# Side-chain chemistry at a binder's interface with thioredoxin

Bacterial thioredoxin poses a mixed chemical problem: beside its redox-active cysteines, exposed nonpolar side chains, open backbone and acidic residues lie close together, and each calls for a different kind of partner. An 87-residue minibinder meets this site with a sheet, its loops and a helix.

Target sequence: MLEHFSDSGFAGQLQANSVVLADFSATWCGPCRALTPVIEQIAADYAGKVLVGKIDVDDCPELAEKYAIMSVPTVMIFKDGQLVQKIVGVSPREAYTSVLDSLV

Starting binder: GLSREELRRIMERFVEALERGEDVEEYLKRQGLEPRVVRRLLRFAEIFREYRSRNRKPALRVKIIDGRLIIYFRVSKNIVVFFRFSQ

The predicted pose of the binder on its target:
Amino acid sequence: MLEHFSDSGFAGQLQANSVVLADFSATWCGPCRALTPVIEQIAADYAGKVLVGKIDVDDCPELAEKYAIMSVPTVMIFKDGQLVQKIVGVSPREAYTSVLDSLV
Amino acid sequence: GLSREELRRIMERFVEALERGEDVEEYLKRQGLEPRVVRRLLRFAEIFREYRSRNRKPALRVKIIDGRLIIYFRVSKNIVVFFRFSQ
């Protein structure tokens, strides 16, 4: 099940979860919709190990500004509250899972 | 800072200039925008110009979400570039 991150809650989620994958997206973004099934599968496969969720750039302008997001989808992967990988654009599933496997 | 009406007029002119292939740097610098905002708009313009020069006629899209203007275009099948006005 995908988390839906918010401007106010994201920092707390980074503190509470050792590994977080955040998918910056938008409803008007066609490629973002194509990536969603992949992110959903990752959330299921890494349940209990990685917190996986989406950041909607229209609902979360502060997060989009904080991370200087100018393109969607953009996946950011965090370990212990620190950004460790940024993946711009739709990528094969393995681009995400290879990073996650190195962190869990 | 700039009013919402002023920001809208600036962006309308910016979009027109981008669609016509005009240089926007001096125009943006004259508008009283924060330097950080100008840098982001110039980066957006650079990406659009590069895509336009290589790929045909990419269309800039304009949307209003929650009263804020968003401009964007699809750079490739995998990526959309956008600029959202903060209030």
């Amino acid at each position: 099940m995908l988390e839906h991150f918010s401007d106010s809650g994201f920092a707390g989620q980074l503190q509470a979860n050792s590994v977080v994958l955040a998918d910056f997206s938008a409803t008007w973004c066609g490629p973002c919709r194509a990536l969603t099934p992949v992110i959903e599968q990752i959330a299921a496969d890494y349940a209990g190990k990685v917190l996986v969720g989406k950041i909607d750039v229209d609902d979360c302008p502060e997060l989009a500004e904080k991370y200087a997001i100018m393109s969607v989808p953009t996946v950011m992967i965090f370990k212990d509250g620190q950004l460790v990988q940024k993946i711009v654009g739709v990528s094969p599933r393995e681009a995400y899972t290879s990073v996650l496997d190195s962190l869990v | 800072g700039l009013s919402r009406e002023e920001l809208r007029r600036i962006m309308e002119r910016f979009v027109e200039a981008l669609e016509r292939g005009e240089d926007v740097e001096e125009y943006l610098k004259r508008q009283g925008l924060e330097p950080r905002v100008v840098r982001r708009l110039l980066r957006f313009a650079e990406i659009f110009r590069e895509y336009r020069s290589r790929n045909r006629k990419p269309a800039l899209r304009v949307k209003i979400i929650d009263g804020r203007l968003i401009i964007y275009f699809r750079v490739s099948k995998n990526i959309v570039v956008f600029f959202r006005f903060s209030q």

All structures and outcomes here are computed predictions, with no affinity measurement behind them. Each step mutates the template, the best binder so far, which changes only when a variant outperforms it.

## The central strands and the loop facing the aspartates

The first step, F82S, replaces a third-strand phenylalanine nestled among target W28, V57, I69, M70, S71 and V72, its backbone hydrogen-bonded to M70. When F82S is introduced, predicted binding declines sharply. No reliable bound arrangement emerges, probably because a small polar serine cannot fill this largely nonpolar hollow.

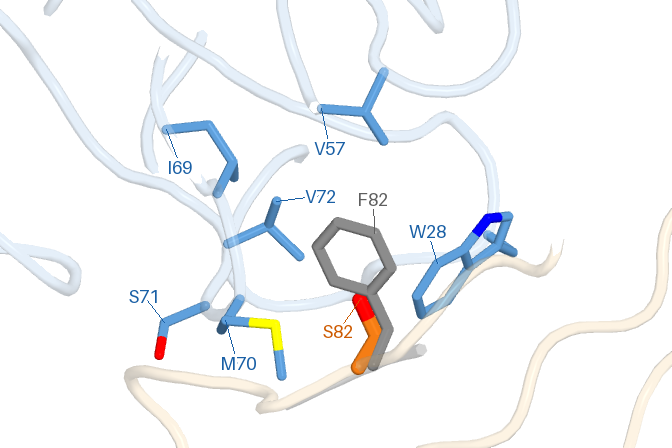
F82S beside target W28, V57 and I69 to V72, with the old side chain gray, the new one orange and target residues blue. Only one of the repeated predictions is pictured each time, with dashes for its possible hydrogen bonds; a bond that most other predictions lack is treated as absent in the text.

I70N alters a second-strand isoleucine resting against target W28. With it installed, the binder is predicted to be far inferior. The model cannot place it with confidence, suggesting that an amide is a poor cover for the tryptophan ring.

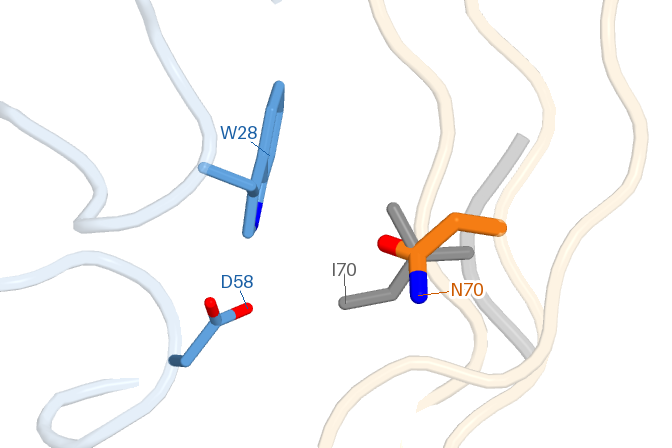
I70N with target W28 and D58.

D66K reverses the charge of a loop residue that has no lasting contact with the target. For this variant, the computed strength of binding grows, and it becomes the template. K66 lies against target D58 and forms a salt bridge with D59. Binder R68 gains target P61, while binder K63 leaves W28 and R84 loses its bridge to D58. Removing a negative charge beside the target's aspartates plausibly helps.

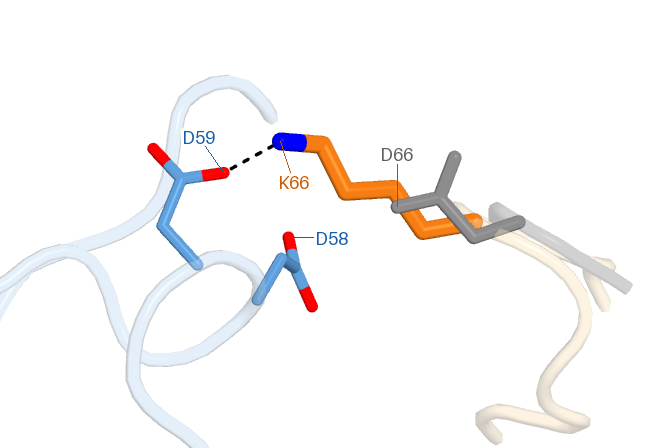
D66K with target D58 and D59.

K66R exchanges that lysine, with its contacts to target D58 and D59, for another cation. When it is introduced, predicted binding holds steady, so lysine stays. Arginine keeps the D59 bridge, and losing the D58 contact and that of binder R68 with P61 apparently costs little.

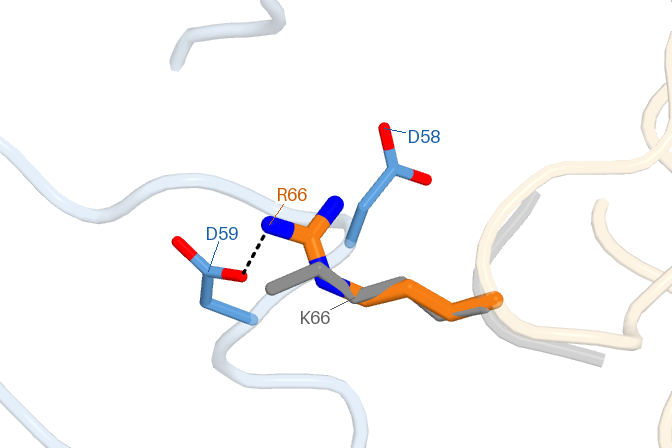
K66R with target D58 and D59.

## The flanking loops and the third helix

K77I+R84W changes two loop residues: K77 grazes target P31, while R84 touches P61 and hydrogen-bonds to the V57 backbone. With both installed, the binder is expected to be much weaker. I77 still grazes P31, and W84 meets P61 and A64 without the hydrogen bond. Tryptophan may be too bulky, but the two effects cannot be separated.

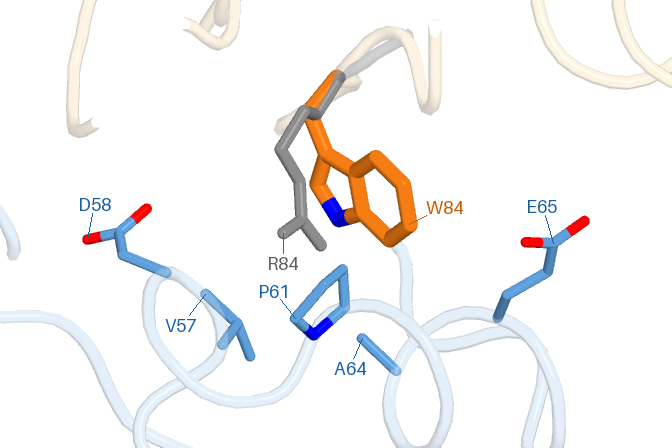
R84W with target V57, D58, P61, A64 and E65.

R40K+S76I pairs a helix residue that brushes target E65 and M70 with a second-strand residue that brushes P31. For this variant, modelled binding strength shrinks greatly. K40 gains a salt bridge to E65, binder I79 gains target V88, and I76 makes no persistent contact. These contacts do not explain the loss.

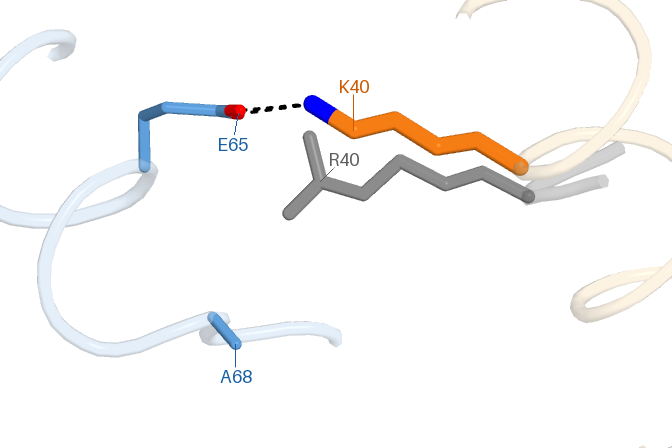
R40K with target E65 and A68.

K66F+K77Y puts aromatic rings in place of the lysines at target D58 and D59 and near P31. When the pair is introduced, predicted binding falls steeply. No dependable complex is obtained, so either mutation, or both, could be responsible.

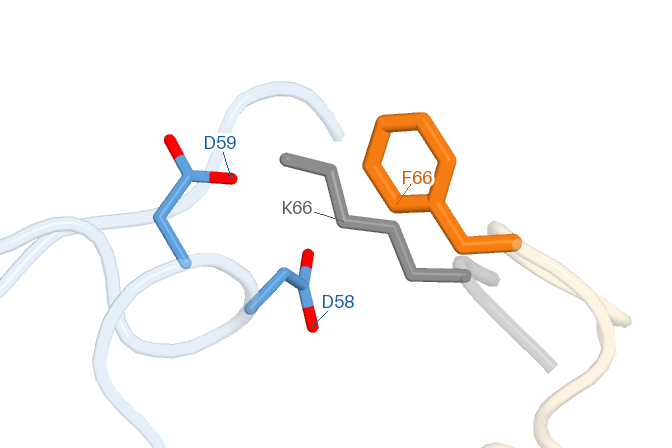
K66F with target D58 and D59.

R36M removes a helix arginine that forms a salt bridge with target E65. With it installed, the binder is predicted to be about equivalent, and R36 is retained. Methionine finds no regular partner. The bridge seems dispensable, perhaps because water competes for such charges.

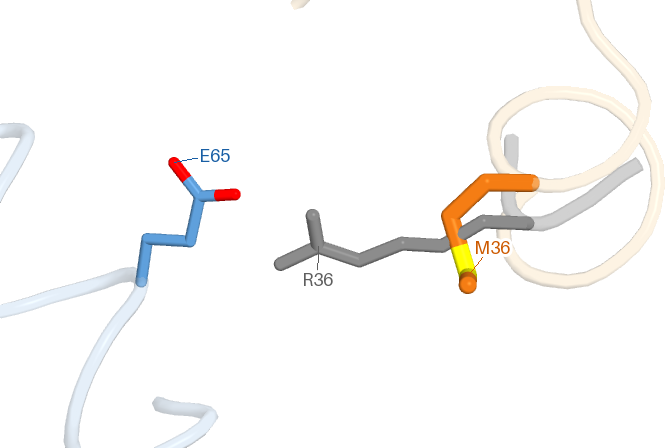
R36M with target E65.

F44I shrinks a helix residue that only skims target M70 in this template. For this variant, computed binding strength persists, and the template stands. I44 is out of regular contact, while binder R43 loses M70 and R68 loses P61, suggesting that these contacts contribute little.

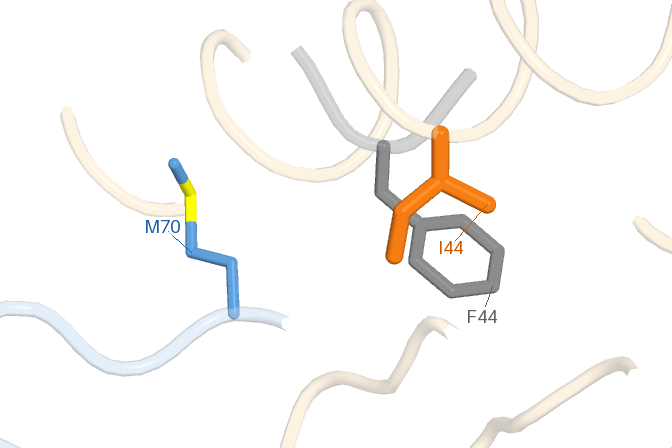
F44I with target M70.

## The third strand and its surrounding loops

N78R+R84F alters the loops at both ends of the third strand. N78 rests on target V90 and pairs with its backbone, while R84 engages P61 and the V57 backbone. When both are introduced, predicted binding improves, giving a new template. R78 adds a hydrogen bond to the V90 backbone, F84 lies against V57 and P61, and binder R68 bonds to the backbone of target D58. Either mutation could account for the gain.

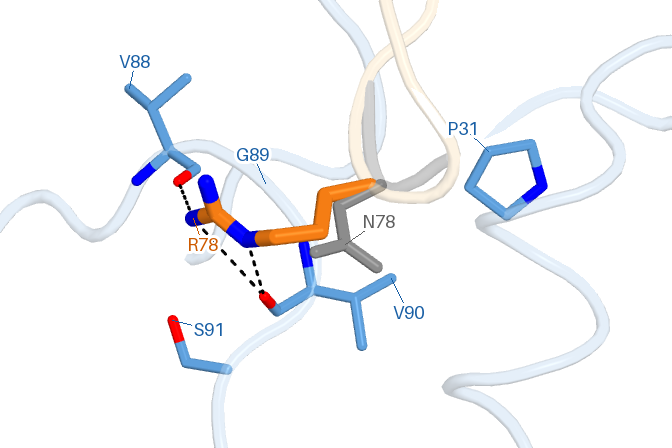
N78R with target P31 and V88 to S91.

K66Y replaces the lysine that touches target D58 and bridges to D59. With it installed, the binder is expected to perform about equally, and K66 remains. Tyrosine touches both aspartates and hydrogen-bonds to D59, while binder K63 replaces I65 against target W28. A positive charge thus appears optional when a neutral hydrogen-bond donor takes its place.

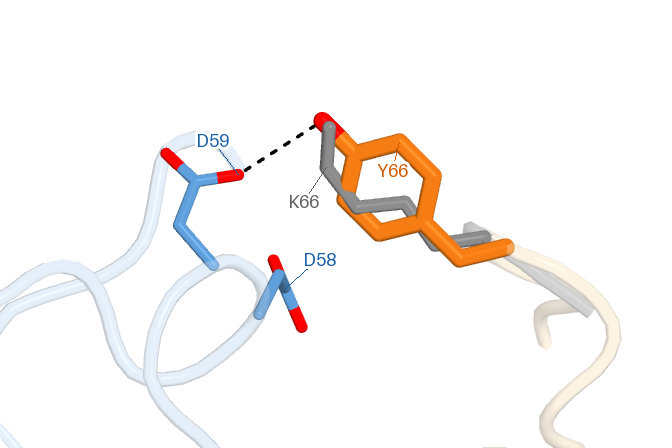
K66Y with target D58 and D59.

V81K lengthens a third-strand residue that lightly contacts target M70 and S71. For this variant, predicted strength is essentially unchanged, so valine stays. Lysine lies along S71 and hydrogen-bonds to it, and binder V80 gains target V72. Binder R43 and I70 lose target M70 and W28, respectively, which may offset those gains.

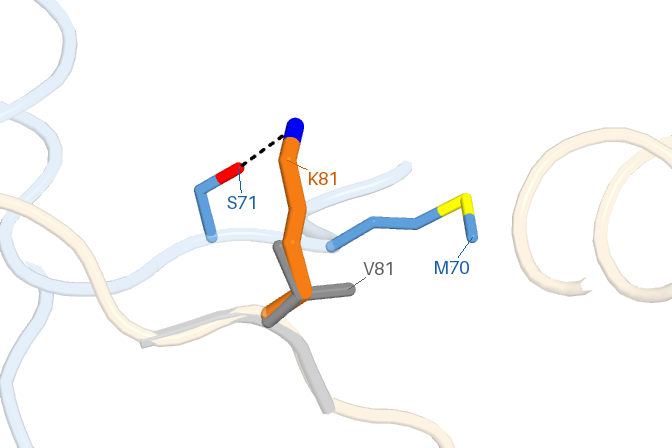
V81K with target M70 and S71.

R78N restores asparagine where arginine rests on target V90 and bonds to its backbone. When it is introduced, modelled binding improves, and this variant becomes the template. N78 keeps the backbone pairing and contact with V90 but lacks the extra hydrogen bond, so the contacts do not explain the gain. The reversion does isolate R84F as the useful half of the earlier pair, probably because phenylalanine fits the nonpolar surface of V57 and P61.

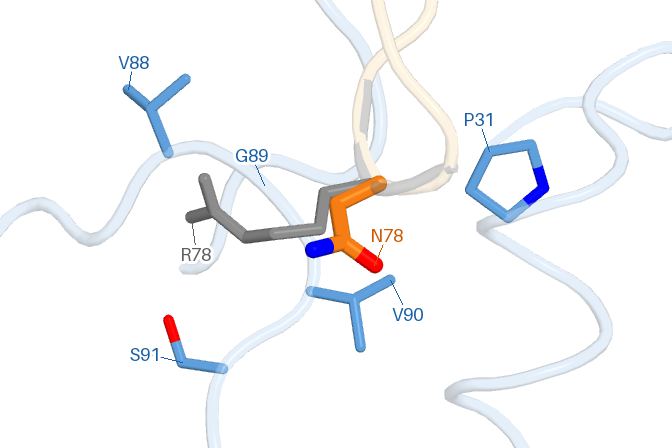
R78N with target P31 and V88 to S91.

## The sheet and the scaffold behind it

F83Y adds a hydroxyl to a third-strand residue with no sustained target contact. With it installed, the binder is predicted to be far poorer. Y83 also stays clear of the target, but binder F84 gains target A64 and binder S86 loses E65. The hydroxyl may disturb the binder's own packing and shift the following loop.

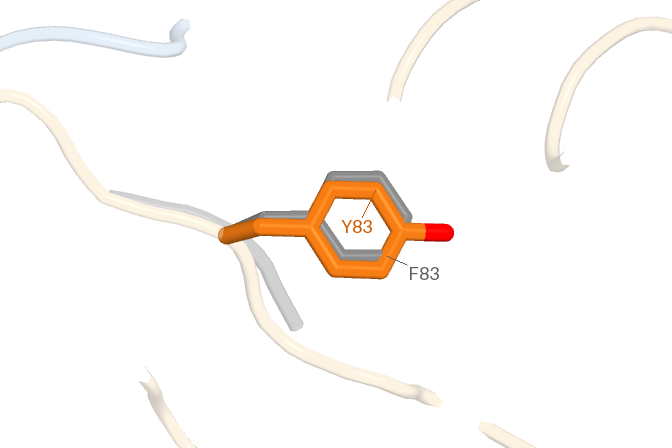
F83Y, with no target residue near enough to be drawn.

Y72R+V81K changes a second-strand tyrosine lying against target W28 and the valine that brushes M70 and S71. For this variant, computed binding strength drops steeply. R72 still reaches W28 and K81 bonds to S71. Binder I79 and F84 gain contacts, but R40 and R43 lose target M70, and binder V80 loses C29. Since V81K alone is neutral in an earlier template, losing the aromatic partner for W28 is the likelier cause.

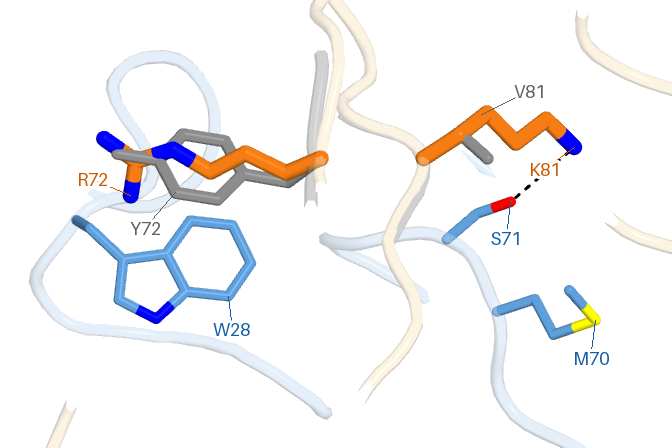
Y72R+V81K with target W28, M70 and S71.

I65R+V80W alters first-strand I65, which touches target W28 and D58, and third-strand V80, which sits among target W28, C29, P31 and V72. When both are introduced, predicted binding declines. R65 adds a salt bridge to D58 and a hydrogen bond to target T27. W80 keeps the backbone bond to V72 but no longer nestles against that residue, and binder R74 loses P31. Crowding by tryptophan is plausible, though neither mutation is tested alone.

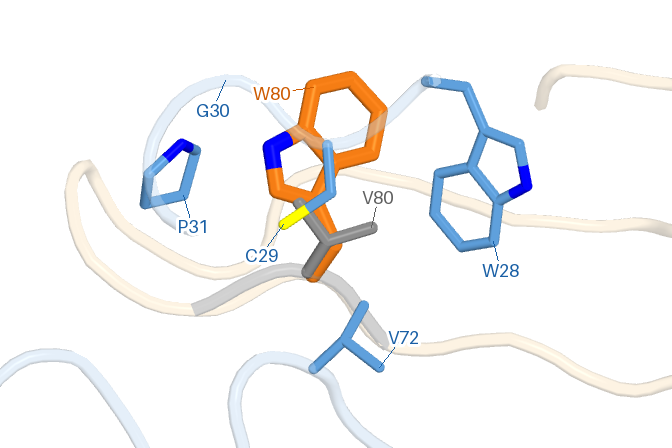
V80W with target W28 to P31 and V72.

E5A+F83Y combines first-helix and third-strand positions, neither in regular contact with the target. With both installed, the binder is expected to be much inferior. The new residues also stay off the target, while binder F84 trades target V57 for A64 and binder S86 loses P61 and E65. F83Y alone causes a large predicted loss, so E5A need not be involved.

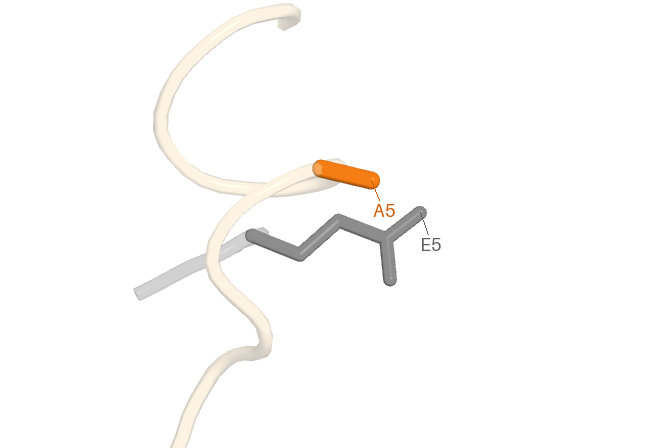
E5A, with no target residue near enough to be drawn.

## What thioredoxin wants from a binder

The best design carries D66K+R84F. It has a confidently modelled interface and is predicted to bind far better than the starting binder.

Final binder: GLSREELRRIMERFVEALERGEDVEEYLKRQGLEPRVVRRLLRFAEIFREYRSRNRKPALRVKIIKGRLIIYFRVSKNIVVFFFFSQ

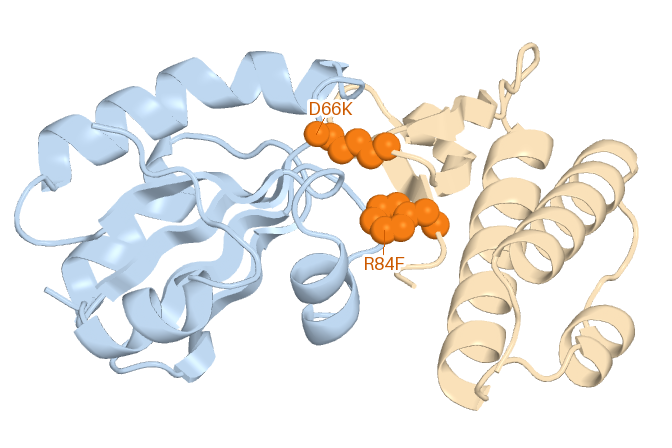
The final complex, with the target pale blue, the binder pale orange and side chains that differ from the start as orange spheres.

The predictions favor a third strand whose backbone pairs with target M70 and V72, with the preceding loop bonded to V90. Binder F82 fills the central hollow, while nonpolar I70 and, probably, aromatic Y72 are needed against target W28. Compact V80 appears to suit the space by C29 and P31. At the edges, the models favor phenylalanine at binder position 84, asparagine over arginine at 78, and lysine, arginine or tyrosine at 66. Binder positions 36, 44 and 81 tolerate the substitutions tried.

The predictions argue against small polar residues at binder positions 70 and 82, an acid at 66, and tyrosine at 83, even though that residue lies off the interface. Both pairs that replace binder K77 also fare poorly, although its own role is unresolved. An added salt bridge or hydrogen bond is, by itself, no assurance of better predicted binding.